# Designing a minibinder against a ChrR-like cupin

The target is a ChrR-like cupin domain-containing protein from Sphingomonadales, possibly just one domain of it.

Target sequence: MSAEDTPELAYDISQCVHRADLVPEALALWDGTALPGLVLRRLADGSLRSALATPAQGWQATSARADGALTQLFVLEGQVRIGKSLLGPCGFAVLPGDRPLDVEVLADSEWIVIVDAPVEGTSPEPVLHADCRAIDPFVPVIEGRRLDGFERRVLWLDPRSGADTRLLKVPPRFGGVGGGNWHPVEEEIFCIEGDIQPDDTRPMKAGSFLWNPARSIHGFNERTEGGCMLLEWHDGPWDLHLA

Starting binder, 73 residues: MTKEEKIKILKEAKSKELEDFVKFIKENIDKFDEISKVDPSMAELLQNILSGDLSAAFKYKKKIKEKLKELEK

Computed backbone of the complex, before any changes:
Amino acid sequence: MSAEDTPELAYDISQCVHRADLVPEALALWDGTALPGLVLRRLADGSLRSALATPAQGWQATSARADGALTQLFVLEGQVRIGKSLLGPCGFAVLPGDRPLDVEVLADSEWIVIVDAPVEGTSPEPVLHADCRAIDPFVPVIEGRRLDGFERRVLWLDPRSGADTRLLKVPPRFGGVGGGNWHPVEEEIFCIEGDIQPDDTRPMKAGSFLWNPARSIHGFNERTEGGCMLLEWHDGPWDLHLA
Amino acid sequence: MTKEEKIKILKEAKSKELEDFVKFIKENIDKFDEISKVDPSMAELLQNILSGDLSAAFKYKKKIKEKLKELEK
Repeated sequence: MSAEDTPELAYDISQCVHRADLVPEALALWDGTALPGLVLRRLADGSLRSALATPAQGWQATSARADGALTQLFVLEGQVRIGKSLLGPCGFAVLPGDRPLDVEVLADSEWIVIVDAPVEGTSPEPVLHADCRAIDPFVPVIEGRRLDGFERRVLWLDPRSGADTRLLKVPPRFGGVGGGNWHPVEEEIFCIEGDIQPDDTRPMKAGSFLWNPARSIHGFNERTEGGCMLLEWHDGPWDLHLA
Repeated sequence: MTKEEKIKILKEAKSKELEDFVKFIKENIDKFDEISKVDPSMAELLQNILSGDLSAAFKYKKKIKEKLKELEK
């Protein structure tokens, strides 16, 4: 008898949704709070994973979660004060639920919010970037190839799990003919600006969200004409495998 | 480097938290280049660490642990 069978790779299980098609609902982001938003993804148990939050100016909370989860927050629009830091567009925060900070919305805002399930070990320190574009980018090297024109920034990596959040700029006229790829972990992608076709069936534009389940095969003929800026996040250590 | 020297530096690297691990790698880059050049995946990760990629650092630390176990067999 062989060892436990490795789950097979799966085609066509990625899911793409667009902001304009979603229905507003109240988000339970932090304990005792509700804020308007659009759910991008829930976990199988119904708990929130990813959303677009749309708090109005004057909204306030603390970032507490008794369940031990932490939240990540990326500012698409508006202005928010978190603790003593002021975040505008492309601002980013990691907010462990057991290390809460005060949050005050200073202008009508839109955020990508991510809820990370509890992980064993000491919670990380909060992370605050006023504007992630100030982080020096690097050019990724994948399978010995430099992806010239790309700009990647790792905004955060959870040292307990290896999960990371990245800001990626893809140059105009990238791609064309290419094979698929897969990752051993979940991948979620939001198109902040521009456009990208991750494969022939899932065009994305500003406001589009893609979920690539772990071991899903995707990225056939990935291309963009105008270039794009993407936020990408994972639930564990990302790796790229060609199909 | 000798086998014993490789074991020593890998043990020291393994003991560090991720940010200190990155600093240690950079401070000893010639030694980690030597350890990594025989494995294309390790060499790529090391290049990405030097470019500021913390996700590459996390994966490289795992590779370091595996290499250490192999050398101590």

The site spans a target loop from F138 to G144, the strands and connecting loop from V154 to R166, and another loop from P237 to D239. The binder meets it mainly with helices 3 and 4.

Every complex here is a computed model, so structures and binding outcomes alike are predictions, not measurements. Mutations are made in the binder's parent sequence, the best design so far, and carry forward only when the mutant improves on it.

## 1. E44->V

Problem: On helix 3, E44 rests against target I142 and hydrogen-bonds to the backbone of target E143 and G144. Briefly: E44->V and binding?

Solution: Greatly impairs it, by prediction. No reliable pose emerges. Valine's side chain cannot hydrogen-bond, which probably releases the loop.

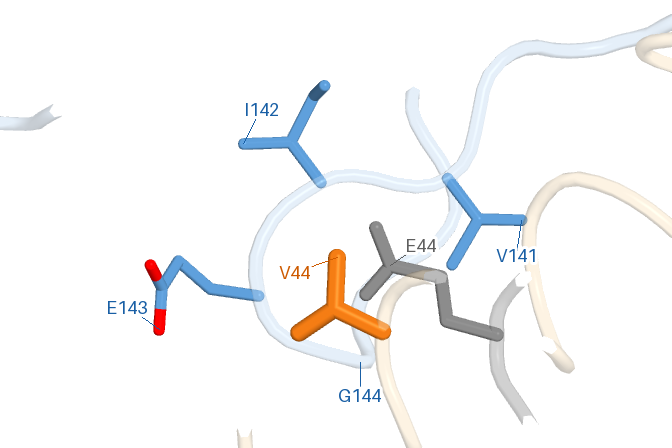
E44->V beside target V141 to G144, with the old side chain gray, the new one orange and target residues blue. The close-ups each come from a single predicted structure, whose polar contacts are dashed; only those that persist from model to model count as bonds in the text.

## 2. N48->L

Problem: N48, a turn along helix 3, hydrogen-bonds to the backbone of target V141. Is the N48->L mutant a weaker or stronger partner?

Solution: Much weaker, the model suggests, and its placement is uncertain. Leucine is similar in size but lacks the amide that likely secures this contact.

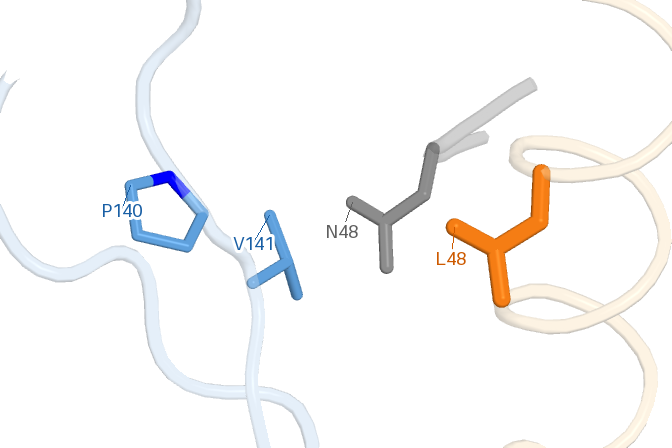
N48->L, laid onto the parent's pose, near target P140 and V141.

## 3. L54->K

Problem: L54, on helix 4, grazes target V154 and L157. Might L54->K make this a weaker binder?

Solution: Not weaker, just about equivalent in prediction, so the parent sequence stays. Lysine lies against target V154, apparently adding little here.

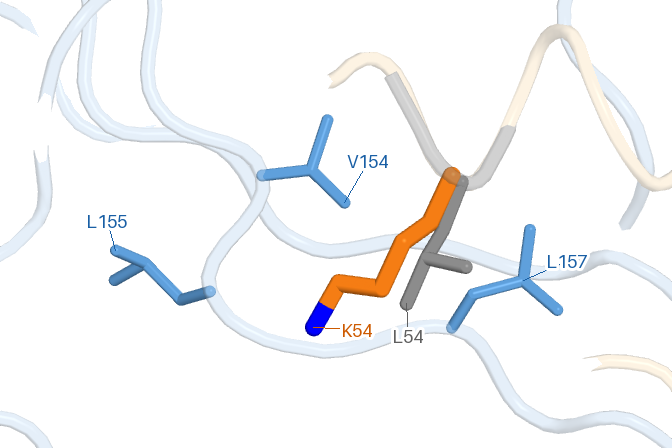
L54->K with target V154, L155 and L157.

## 4. S51->W

Problem: S51, on helix 3, only brushes target F138. Is S51->W better, worse or the same for binding?

Solution: Worse, as modelled, with no dependable pose. Tryptophan may be too bulky for the space.

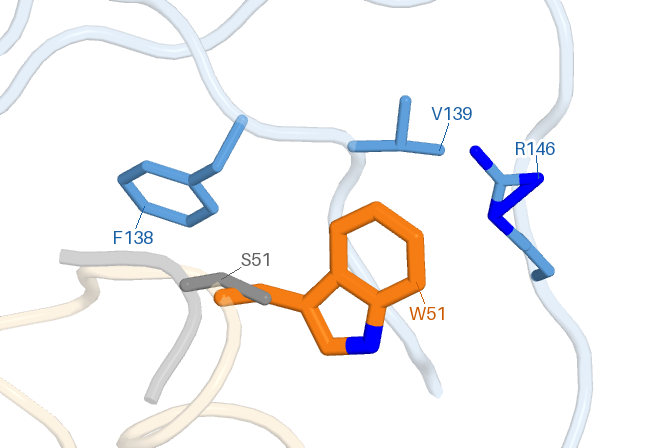
S51->W near target F138, V139 and R146.

## 5. S51->A/F58->W

Problem: S51 skims target F138, while F58 on helix 4 nestles among target L157, P159, S161, G162 and P237. Briefly: S51->A/F58->W and binding?

Solution: Improves it, by prediction, giving a new parent sequence. A51 settles against target F138. W58 keeps phenylalanine's contacts and adds a hydrogen bond to the backbone of target P159, although binder K59 loses its salt bridge to target D239. This mutant alone cannot divide the credit.

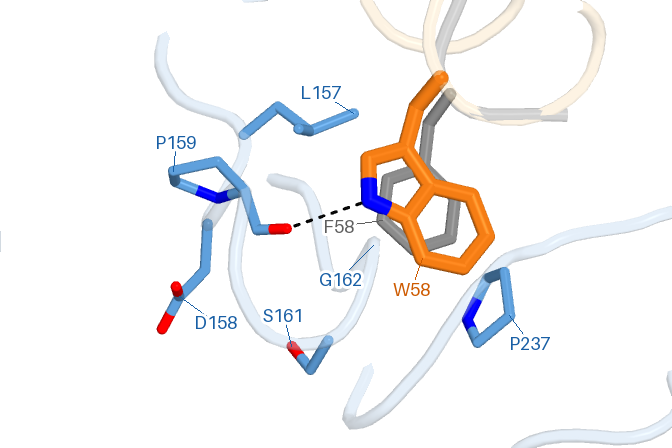
F58->W among target L157, P159, S161, G162 and P237.

## 6. E44->V

Problem: E44 now touches target V141 as well as I142, and retains both backbone hydrogen bonds. Is E44->V a weaker or stronger partner in this setting?

Solution: Far weaker, the prediction says, again without a trustworthy pose. The gains elsewhere apparently cannot replace glutamate's hold on the loop.

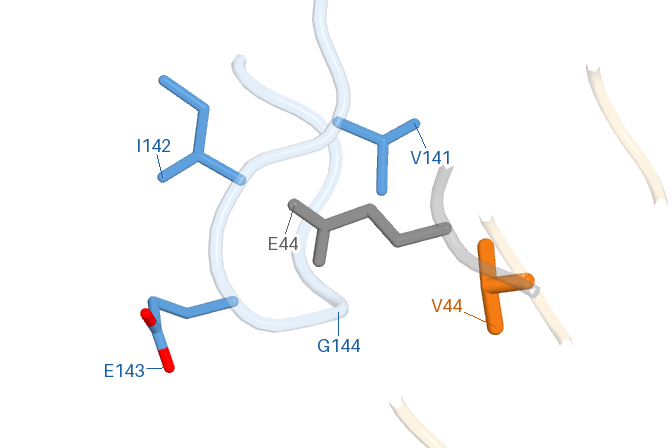
E44->V, laid onto the parent's pose, beside target V141 to G144.

## 7. S55->D

Problem: S55, on helix 4, hydrogen-bonds to target D164. Could you say whether S55->D weakens binding?

Solution: Yes, predicted binding weakens. Aspartate contacts target L157 and forms a salt bridge with target R166, but presses its negative charge against D164. Repulsion plausibly outweighs the gain, and binder E44 and A51 also lose some packing.

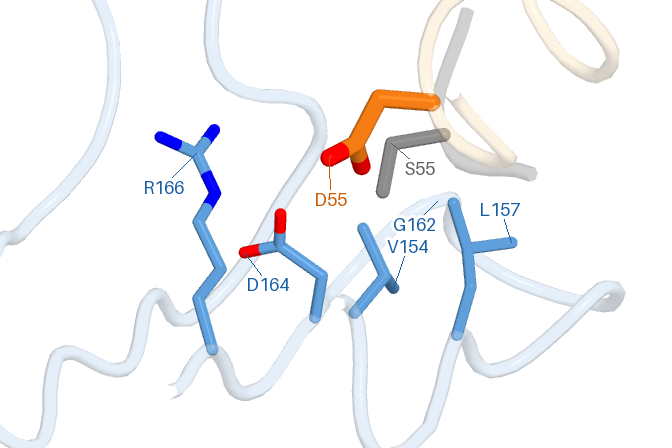
S55->D near target L157, D164 and R166.

## 8. W58->N

Problem: W58 lies between target L157, the P159 loop and P237. Is W58->N better, worse or the same as the parent sequence?

Solution: Far worse, as computed, with no convincing placement. Asparagine is probably too small to cover this surface.

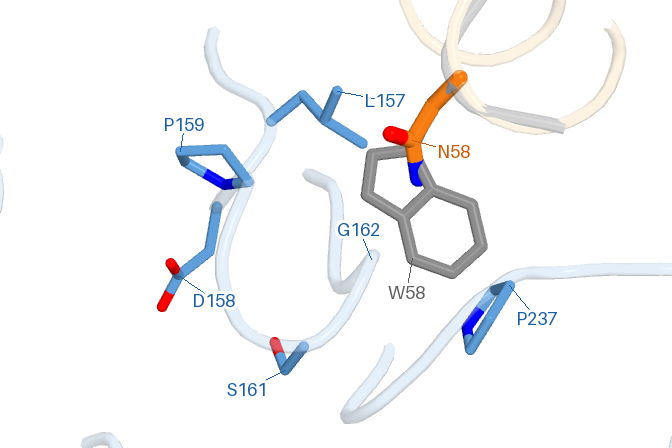
W58->N among target L157, P159, S161, G162 and P237.

## 9. L54->K

Problem: L54 still makes only glancing contact with target V154 and L157. Briefly: L54->K and binding, with A51 and W58 present?

Solution: Improves it in the model, and K54 joins the parent sequence. Lysine again leans on target V154. Binder K59 gains contact with target P237, W58 loses its packing against target P159, and E44 nears the like-charged target E143. The contacts do not explain why a previously neutral mutation now helps, but background seems to matter.

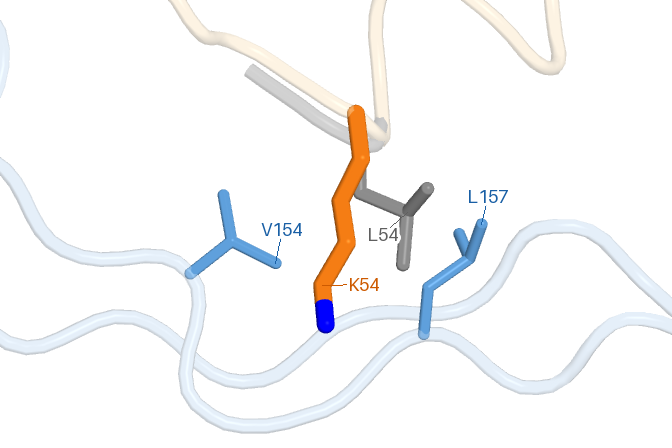
L54->K beside target V154 and L157.

## 10. A51->S

Problem: In this parent, A51 just grazes target F138 and V139. Is the A51->S mutant a weaker or stronger partner?

Solution: Much weaker, by prediction. Serine makes the same faint contacts, while binder K59 slips off target P237. This isolates a benefit of alanine, perhaps its stronger helix preference, though the contacts hardly explain so large an effect.

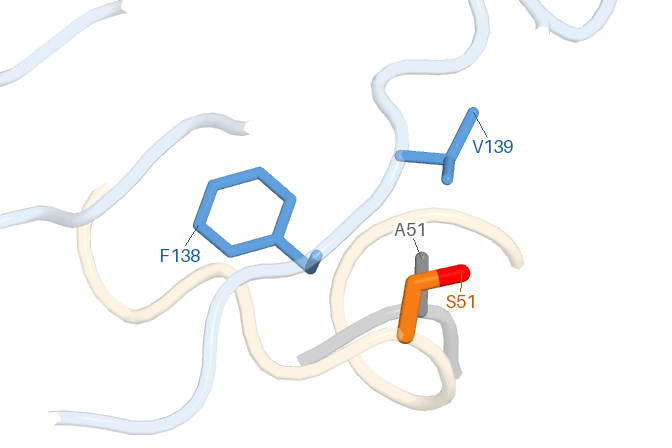
A51->S beside target F138 and V139.

## 11. N48->E

Problem: N48 both rests on target V141 and hydrogen-bonds to its backbone. Might N48->E make a weaker binder?

Solution: Yes, a far weaker one is predicted. Glutamate scarcely reaches V141, and binder E44 loses its contacts with target I142 and G144. A carboxylate cannot donate a hydrogen bond as an amide can, which may be the missing ingredient.

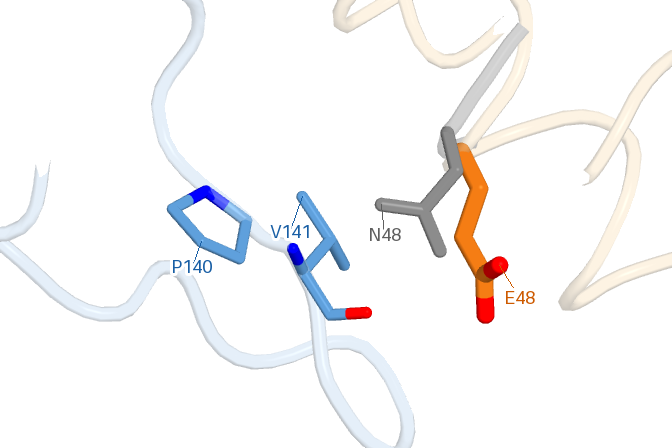
N48->E near target P140 and V141.

## 12. W58->Q

Problem: W58 contacts target L157, S161, G162 and P237 and bonds to the P159 backbone. Is W58->Q better, worse or the same?

Solution: Much worse, as modelled. Glutamine retains only target L157. As with asparagine, hydrogen-bonding ability seems no substitute for a broad ring.

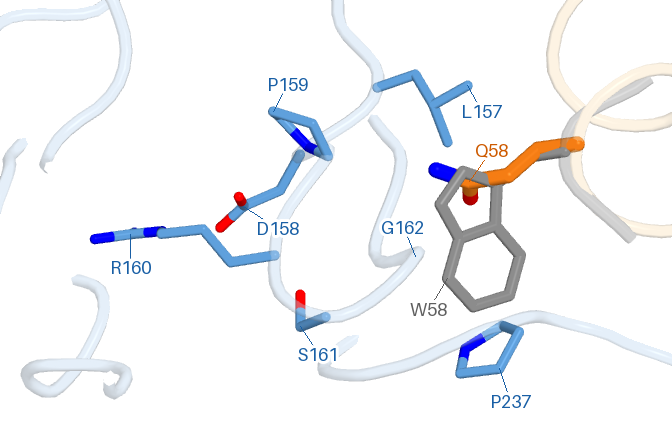
W58->Q with target L157 to G162 and P237.

## 13. N48->L

Problem: N48 holds target V141 through both packing and a hydrogen bond. Briefly: N48->L and binding in the current parent?

Solution: Severely impairs it, by prediction. Leucine keeps the packing but loses the bond, while binder E44 leaves target I142 and K54 leaves target V154. Every replacement tried here points to the amide as the useful feature.

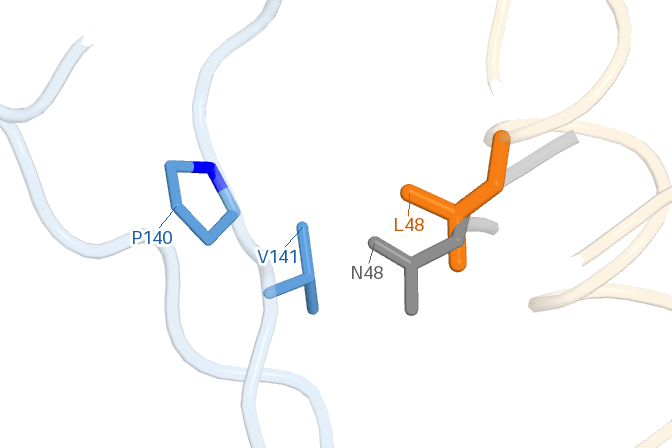
N48->L beside target P140 and V141.

## 14. K59->L

Problem: K59, on helix 4, touches target P237 and hydrogen-bonds to the backbone of target W238. Is K59->L a weaker or stronger partner?

Solution: Stronger, the model suggests, and it becomes the parent sequence. Leucine trades those contacts for packing against target D239. Binder E44, K54 and S55 gain packing with target V141, L157 and D164, respectively, so the benefit may be a closer overall fit.

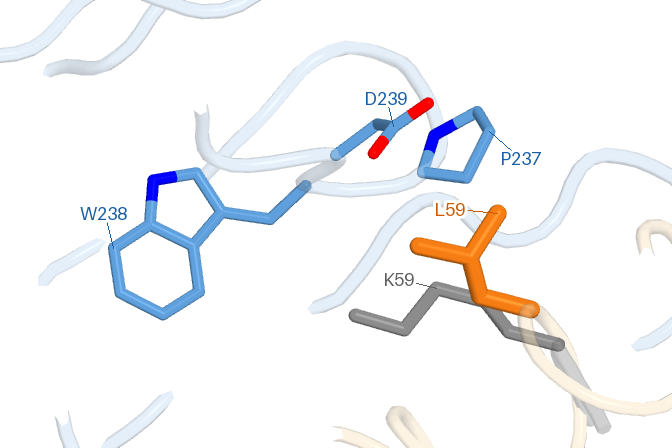
K59->L with target P237, W238 and D239.

## 15. E44->D/L59->K

Problem: E44 grips the target loop from V141 to G144, and L59 lies against target D239. Would E44->D/L59->K weaken binding?

Solution: Yes, weaker binding is expected. The shorter aspartate keeps both hydrogen bonds but contacts target E143 instead of V141 and I142. Lysine returns to target P237 and W238, and binder K63 loses a salt bridge to target D239. Undoing the previous gain could suffice, so aspartate's own effect is unclear.

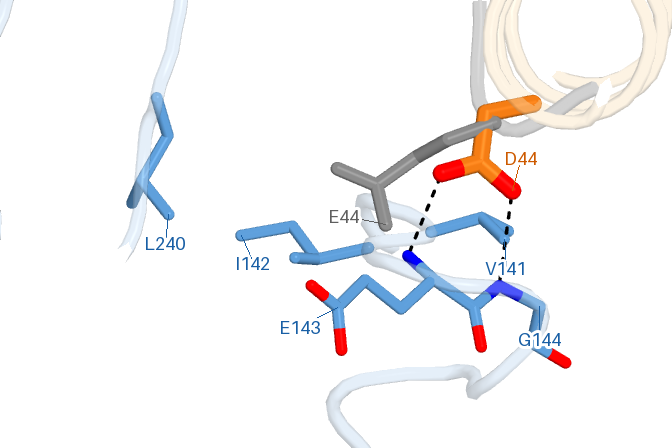
E44->D near target V141 to G144.

## 16. D53->E/L59->E

Problem: D53, in the loop between helices 3 and 4, rests on target F138, and L59 on target D239. Is D53->E/L59->E better, worse or the same?

Solution: Far worse, as computed. E53 keeps F138 and adds a salt bridge to target R166, but E59 sits near the negative D239, and binder A51, K54 and S55 lose packing. Repulsion is a likely contributor, although neither mutation is tested alone.

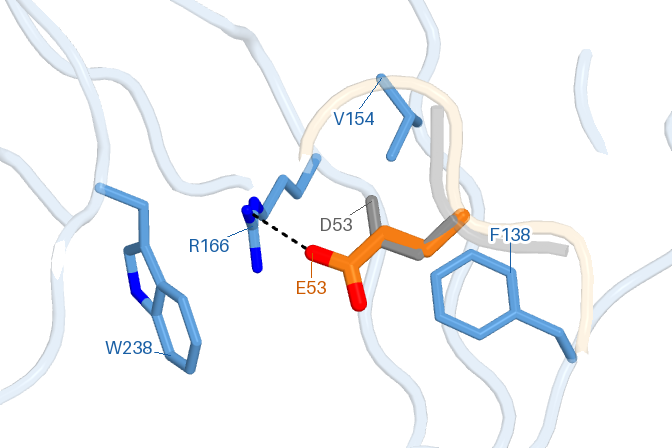
D53->E with target F138, V154, R166 and W238.

## 17. Q47->M

Problem: Q47, on helix 3, lies against target V141. Briefly: Q47->M and binding?

Solution: Essentially no predicted effect, so Q47 stays. Methionine touches target V141 and G144, but binder A51 loses target F138, perhaps an even trade.

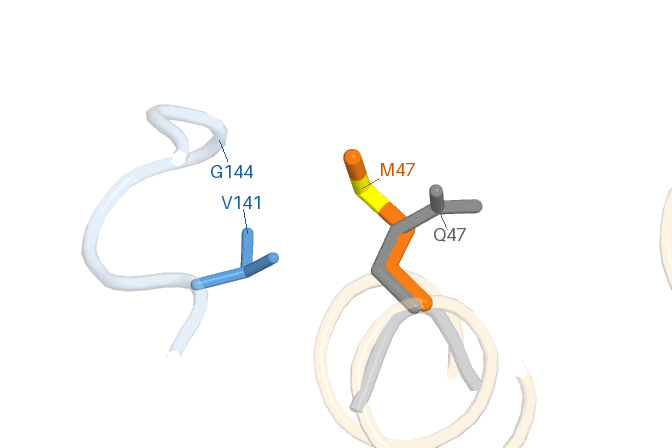
Q47->M beside target V141 and G144.

## 18. S55->V

Problem: S55 sits against target D164 and hydrogen-bonds to it. Is S55->V a weaker or stronger partner?

Solution: Weaker, the prediction says. Valine contacts target V154 and D164 but, like aspartate, lacks the hydroxyl that seems to suit this acidic neighbor.

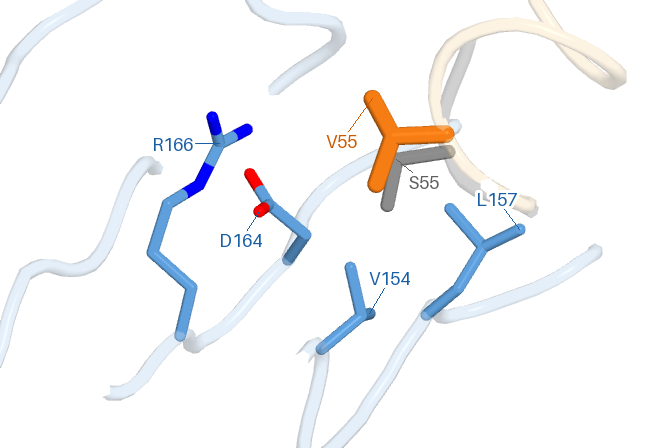
S55->V near target V154, L157, D164 and R166.

## What this target wants

The best design carries S51->A/L54->K/F58->W/K59->L and is predicted to bind far better than the start, with a confidently modelled interface.

Final binder: MTKEEKIKILKEAKSKELEDFVKFIKENIDKFDEISKVDPSMAELLQNILAGDKSAAWLYKKKIKEKLKELEK

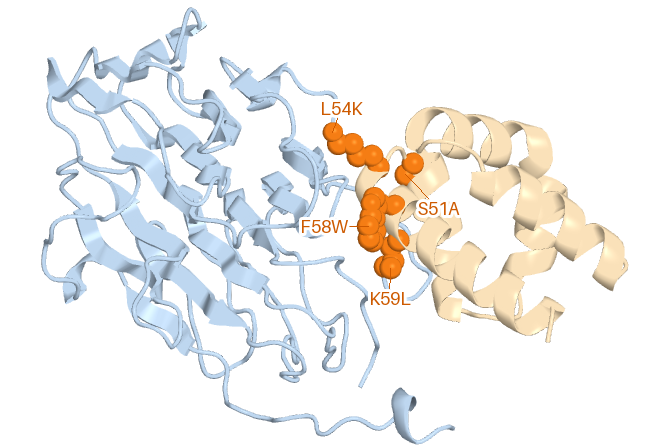
The final complex, with the target pale blue, the binder pale orange and side chains that differ from the start as orange spheres.

The predictions favor three binder anchors that combine packing with hydrogen bonds to the target backbone: glutamate at 44, asparagine at 48 and tryptophan at 58. Around them, they favor a small alanine at 51, serine's hydroxyl at 55 and leucine at 59, plus lysine at 54 once A51 and W58 are present. Position 47 accepts glutamine or methionine.

They disfavor aliphatic replacements at 44, 48 and 55, glutamate at 48, serine or tryptophan at 51, and amides in place of the ring at 58. They also argue against acidic side chains facing target D164 and probably D239, even when the mutant gains a salt bridge to target R166.